Q: How does a binder grip a helical surface where leucines and a methionine lie among lysines, glutamates and an arginine? The target is a DUF1104 domain-containing protein from Sulfurimonas, possibly just one domain of it, and the binder is a nanobody.

Target: MKKITFAIIMTFTFTGSIYANECLESLNKYNEYSDLSKDATDNKIKLKHESASMDYLKKVSIYCDHLKEEEREDIEQVLEDYKKK

Starting nanobody: QVQLQESGGGLVQAGGSLRLSCAASGSISGIDFMGWYRQAPGKQRELVAHSSSDGITNYADSVKGRFTISRDNAKNTVYLQMNSLKPEDTAVYYCNALRKPSPLKVDDYWGQGTQVTVSS

Structure prediction before any mutation:
């Protein structure tokens, strides 16, 4: 859907720590594959996308728990602004 | 906090079956994903099966057709039915649960593991 837009938002907003960049990327990928799974009509494709979404959700746990508070607030603001578009 | 406790492991001959149970404290309806991992001696922990809150399941290629994950919400328990067991299925099996209480928070819970040993 807006995969390139997500990547551009990630690079624009977080030029800081590797954890912040990976956290946002993992969140974007989780959402993308979750949406693809929900939209899929073929069960095989649906399961493939759900599996990918779970892999990225685990990466969210790994990377986003390492965020400094300022980084966390910045990422939360980016996500909030994106949803309001 | 969610606490996970596995049971049902043991020693079984090749071709046999076992059913693992993972009981969670509190309701598993609030858990976004539940799954099973295994770790053989000297190897990294690997995903075996997982189930989403939407009821979607997925399996590692090595266990497809032999293992089945299921949930019993009344008992706050997830199961792994393991059929046609092979010696290469020998490992410690860990239950895992993921809960996402907010956009940047993922709570990752693990059980202590249960040993499965498949003899030839």
């Amino acid at each position: 859907m807006k995969k390139i837009t997500f990547a551009i938002i990630m690079t624009f907003t977080f030029t800081g720590s590797i954890y912040a960049n990976e956290c946002l990327e993992s969140l974007n990928k989780y959402n993308e594959y979750s949406d693809l799974s929900k939209d899929a009509t073929d069960n095989k494709i649906k399961l493939k996308h759900e599996s990918a979404s779970m892999d990225y959700l685990k990466k969210v746990s790994i990377y986003c728990d390492h965020l400094k508070e300022e980084e966390r607030e910045d990422i939360e603001q980016v996500l909030e602004d994106y949803k309001k578009k | 906090q969610v606490q996970l406790q596995e049971s049902g492991g043991g020693l079984v001959q090749a071709g046999g079956s076992l059913r693992l149970s993972c009981a969670a404290s509190g309701s598993i309806s609030g858990i976004d994903f539940m799954g099973w991992y295994r770790q053989a001696p000297g190897k990294q922990r690997e995903l075996v099966a997982h189930s989403s809150s939407d009821g979607i399941t997925n399996y590692a290629d090595s266990v497809k057709g032999r293992f089945t994950i299921s949930r019993d919400n009344a008992k706050n328990t997830v199961y792994l039915q393991m059929n046609s067991l092979k010696p290469e299925d020998t490992a410690v099996y860990y239950c895992n649960a993921l809960r996402k209480p907010s956009p940047l928070k993922v709570d990752d819970y693990w059980g202590q593991g249960t040993q499965v040993t498949v003899s030839s």

A: It has to cover greasy side chains without stranding the charges beside them, since burying a charge without a partner is costly. All structures and outcomes here are computed predictions, plausible but unconfirmed by measurement. Residues are numbered sequentially along each chain, with no antibody scheme, and each swap is compared with the baseline, the best design so far.

Q: The first step is L98Q, in the binder's CDR3. What happens?

A: The starting design has no reliable placement on the target, so L98 has no known contacts. The variant ranks lower. Its placement is just as uncertain, which leaves the drop unexplained.

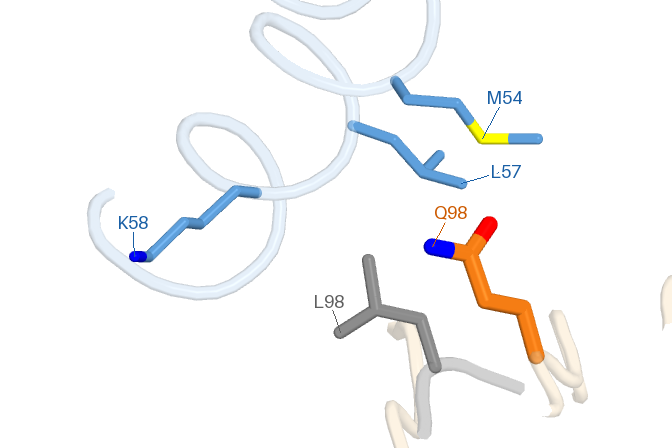
L98Q near target M54, L57 and K58, with the old side chain gray, the new one orange and target residues blue. The close-ups each come from a single predicted structure, whose polar contacts are dashed; some don't hold up in repeat predictions, and the text doesn't count them.

Q: What about K100F, which trades a charge for an aromatic ring in the same loop?

A: The lysine has no contacts that can be trusted, and with phenylalanine predicted binding is weaker. The nanobody still finds no definite position, so no particular interaction can be blamed.

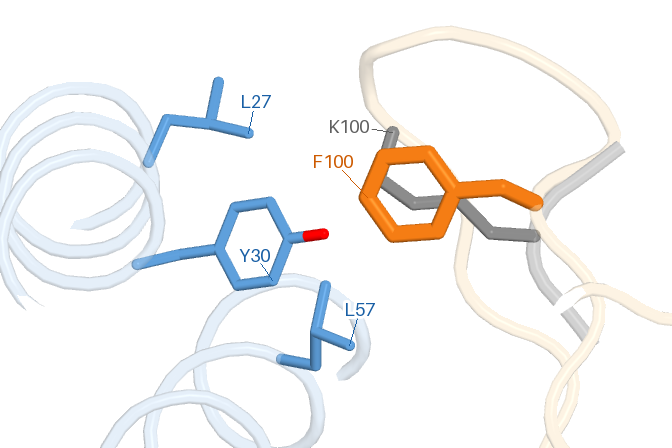
K100F with target L27, Y30 and L57.

Q: And F33G, which removes a side chain from CDR1?

A: What F33 touches is likewise unknown at this point. This design ranks lower and remains unsettled on the target. Glycine gives up hydrophobic surface and loosens the backbone, but either explanation is a guess.

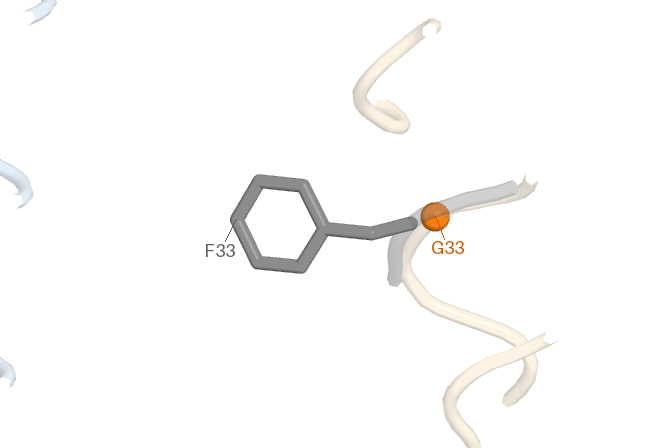
F33G in superimposed binders, with no target residue close enough to draw.

Q: L104T puts a small polar residue in CDR3. How does it fare?

A: The leucine has no established partners. With threonine, predicted binding is stronger, and this becomes the baseline. The nanobody now takes a defined position, with T104 hydrogen bonding to target R72 and E76, its backbone also bonding to R72, and its side chain nestling against both and I75. Threonine offers a hydroxyl and a methyl group, which probably suits a spot that is part charged and part greasy.

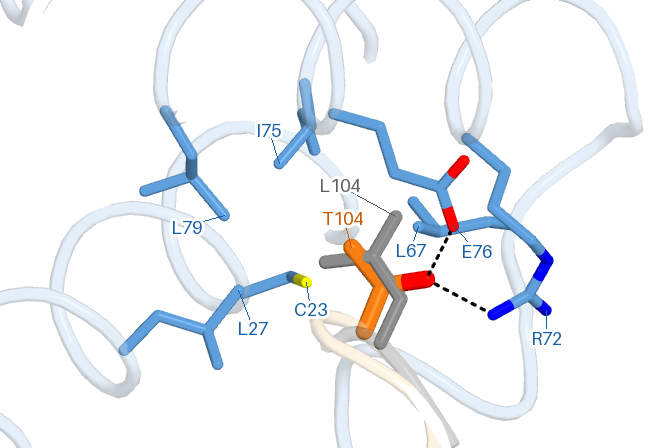
L104T among target residues including R72, I75 and E76.

Q: Next come F33L and P103A together. Binder F33 rests against target E50, M54 and L57, while P103 in CDR3 only grazes target L27, E76 and L79.

A: The pair ranks far lower, and the defined placement is lost. Leucine may cover that patch less well than a flat ring, or alanine may relax the loop beside T104. This step cannot separate the two.

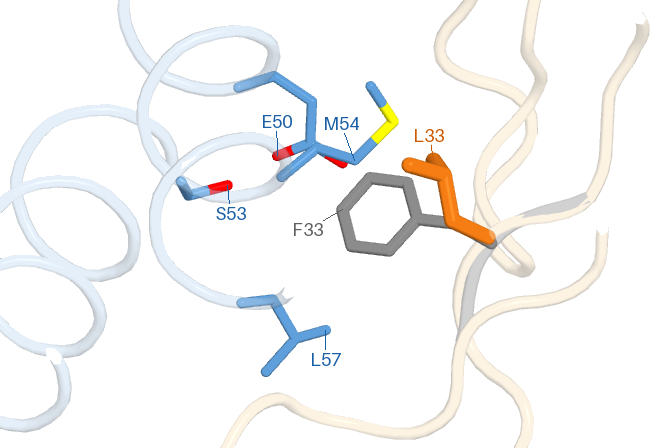
F33L, overlaid on the baseline complex, with target E50, S53, M54 and L57.

Q: What of P101A? That CDR3 proline makes no lasting contact with the target.

A: It ranks higher, so A101 joins T104 in the baseline. The alanine makes no lasting contact either, and the interface offers no explanation. Perhaps the loop sits more comfortably without proline's backbone restraint.

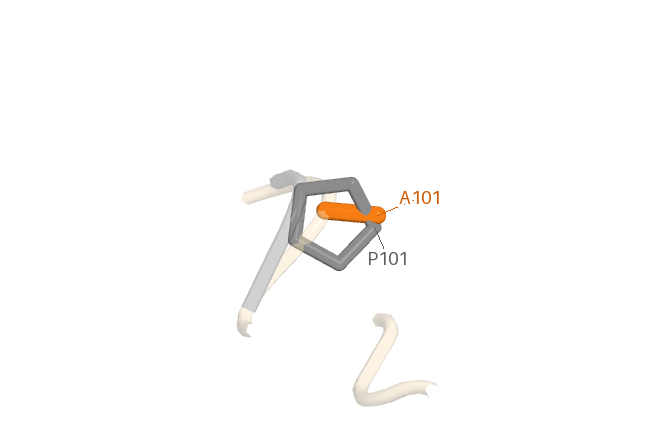
P101A, with no target residue near enough to show.

Q: In CDR2, binder T57 just brushes target L47. What does T57I do?

A: Predicted binding is essentially unchanged, and the baseline keeps threonine. Isoleucine also only brushes L47, so its extra hydrophobic surface seems to go unused.

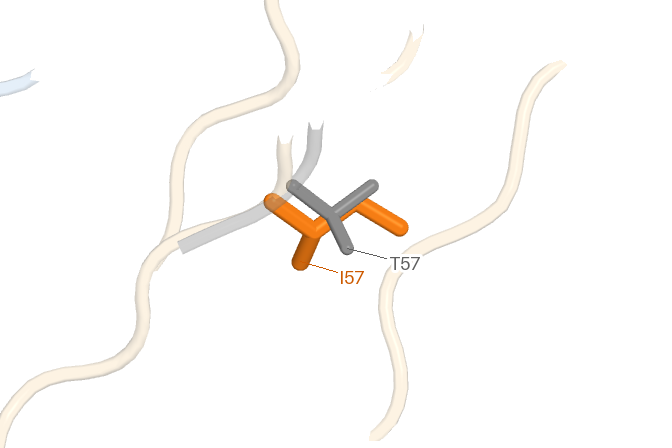
T57I, with no target residue within drawing range.

Q: What happens with T104L on this baseline? The threonine hydrogen bonds to target R72 and E76 and lies against I75.

A: The design ranks lower. Leucine fits against target C64, R72, I75 and E76, but the hydrogen bonds there are gone. Elsewhere, binder H50 replaces binder S52 as a bonding partner of target E50. The likely lesson is that greasy contact does not make up for the polar bonds at 104.

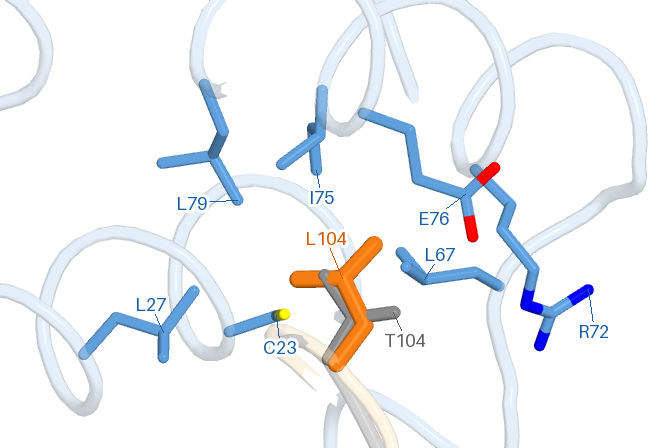
T104L with nearby target residues, including R72, I75 and E76.

Q: Now D32M with T57Y. Binder D32, in CDR1, lies against target L57, and binder T57 skims target L47.

A: Predicted binding is stronger, and both swaps are carried forward. M32 lies against the same leucine, and Y57 still only skims L47. Binder H50 and N58 gain hydrogen bonds to target E50, while binder S52 loses its own. Binder Y37 and K100 also let go of target K58 and L57, respectively. Methionine is a more natural neighbor for leucine than a charged aspartate is, but neither swap is tested alone, so the credit stays shared.

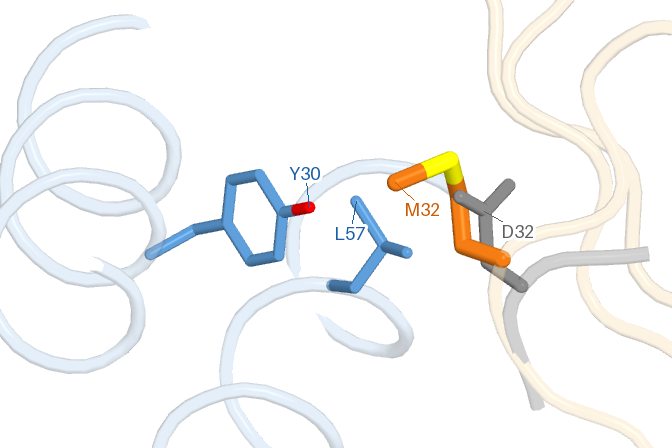
D32M with target Y30 and L57.

Q: Binder S52 in CDR2 sits against target E50. What does S52R bring?

A: Much weaker predicted binding. The arginine does form a salt bridge with E50, and the backbone of binder V106 gains a hydrogen bond to target S61. However, binder N58 loses its hold on target L47 and E50. The long side chain probably disturbs the arrangement around the glutamate, costing more than the charge pair returns.

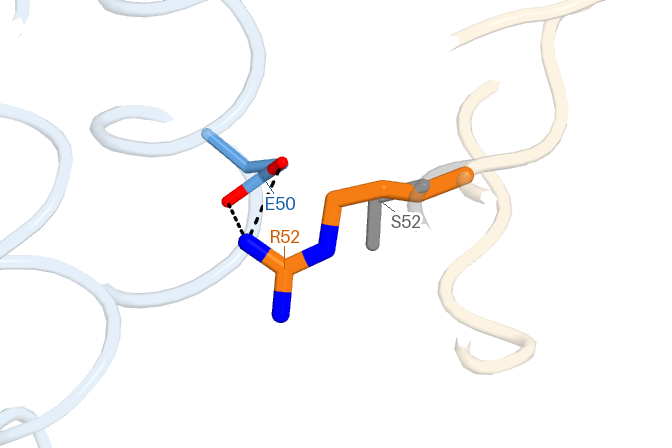
S52R beside target E50.

Q: And T104R, replacing the threonine that bonds to target R72 and E76?

A: It ranks far lower, and the nanobody no longer has a dependable position. Arginine could in principle pair with E76, but it is plausibly too long for this spot and may be repelled by R72.

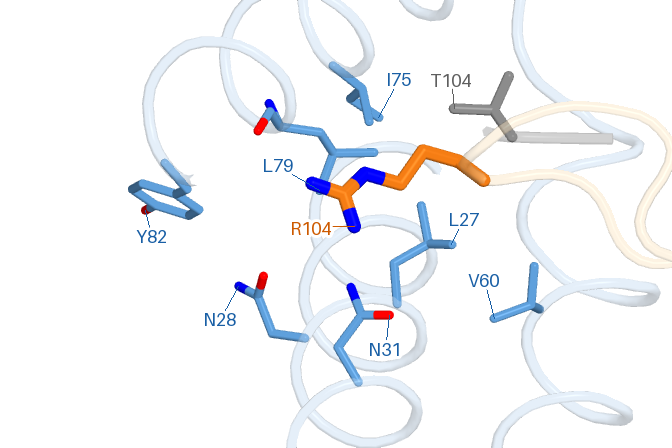
T104R, overlaid on the baseline complex, with target residues including L27, V60, I75 and L79.

Q: Suppose F33Y and T104Y are made together. Binder F33 covers target E50, M54 and L57, and T104 has its bonds to target R72 and E76.

A: Predicted binding is far weaker. Y33 keeps the ring's contacts and adds hydrogen bonds to target E50 and S53, but binder H50 and N58 lose theirs to E50. Y104 merely leans on R72, and binder Y37 regains contact with target K58. Competition for E50 or the lost bonds at 104 could be responsible, or both.

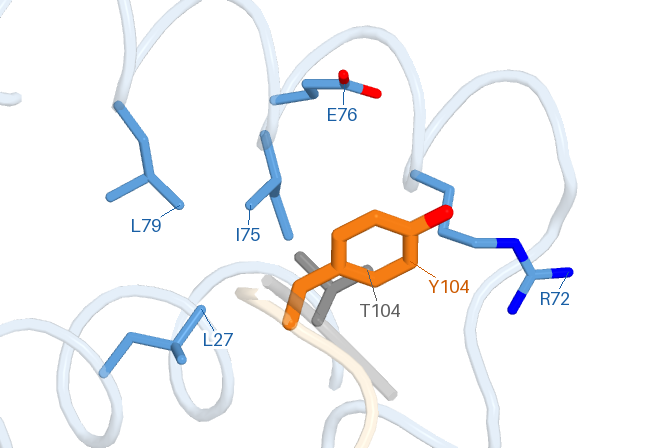
T104Y with target L27, R72, I75, E76 and L79.

Q: How about P103V alone? The proline has only glancing contact with target L27, E76 and L79.

A: The ranking hardly moves, so proline stays. Valine settles against E76, and binder K100, K105 and V106 pick up contacts with target L57, R72 and S61, respectively. These bring no net gain, but proline itself appears dispensable here.

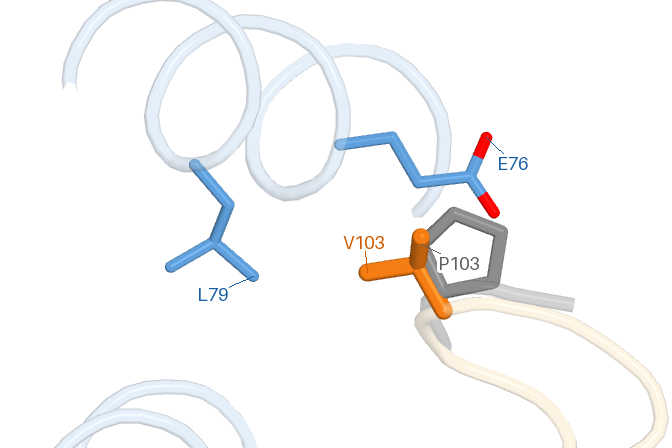
P103V next to target E76 and L79.

Q: Its neighbor S102 makes light contact with target E76. What follows from S102G?

A: It ranks about level with the baseline and is not kept. Glycine has no persistent contact, while binder Y37 meets target K58 and binder L47 meets target M54. The serine side chain probably contributes little.

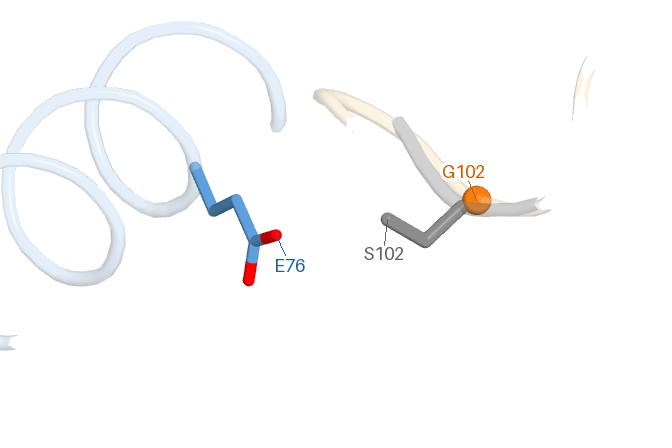
S102G near target E76.

Q: What does T104F do in place of the threonine that is bonded to target R72 and E76 and rests on I75?

A: Predicted binding is weaker. The ring touches target L27, R72, I75 and E76, and binder Y37 reaches target K58, but the hydrogen bonds at 104 vanish. As with leucine, a larger nonpolar surface seems a poor trade for them.

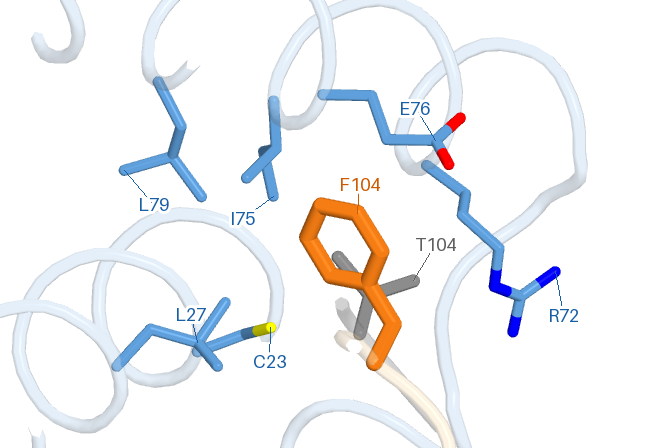
T104F among target residues including L27, R72, I75 and E76.

Q: Consider H50F with S102K. Binder H50, in CDR2, hydrogen bonds to target E50 and contacts M54, while S102 lightly touches target E76.

A: Predicted binding is about the same, and the baseline stands. F50 lies against target E50, S51 and M54, and K102 forms a salt bridge with E76. Binder S52 now bonds to E50 and binder L47 touches M54, but binder N58 loses its hydrogen bonds and binder D54 comes close to the like charge of E50. Gains and losses may simply cancel.

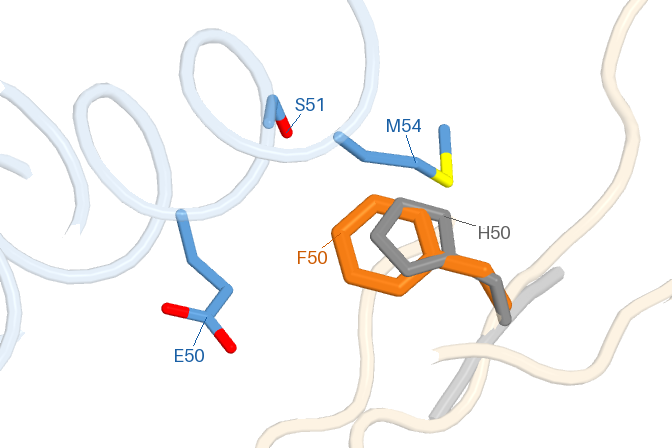
H50F with target E50, S51 and M54.

Q: Which design is best overall?

A: The one carrying D32M, T57Y, P101A and L104T. It ranks far higher than the start, though its predicted interface is only moderately certain.

Final nanobody: QVQLQESGGGLVQAGGSLRLSCAASGSISGIMFMGWYRQAPGKQRELVAHSSSDGIYNYADSVKGRFTISRDNAKNTVYLQMNSLKPEDTAVYYCNALRKASPTKVDDYWGQGTQVTVSS

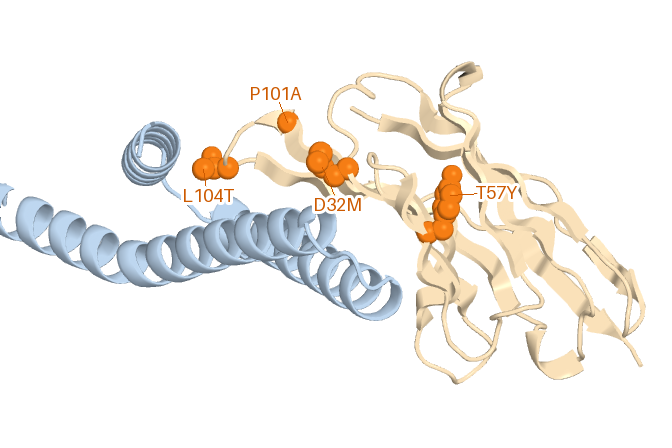
The whole final complex, with the target pale blue, the binder pale orange and the side chains that differ from the start as orange spheres.

Q: So what does this target want from a binder?

A: The predictions favor hydrophobic cover in the greasy middle, with polar partners around it. Binder M32, F33, L98 and V106 gather on target L57, and F33 also covers M54. At target E50, binder H50 and N58 supply hydrogen bonds, with a small serine at 52 and I56 alongside. Binder N96 and D108 meet target K58, and binder K105 pairs with target D65, although no swap tests these pairings.

The clearest preference is at binder 104, where small, hydroxyl-bearing threonine bonds to target R72 and E76 and outranks leucine, phenylalanine and arginine. Alanine is favored over proline at 101, while binder positions 57, 102 and 103 look tolerant. The predictions argue against bulk at 104 and arginine at 52, and suggest caution in replacing F33. A new salt bridge or hydrogen bond is no assurance of stronger predicted binding when it displaces those already there.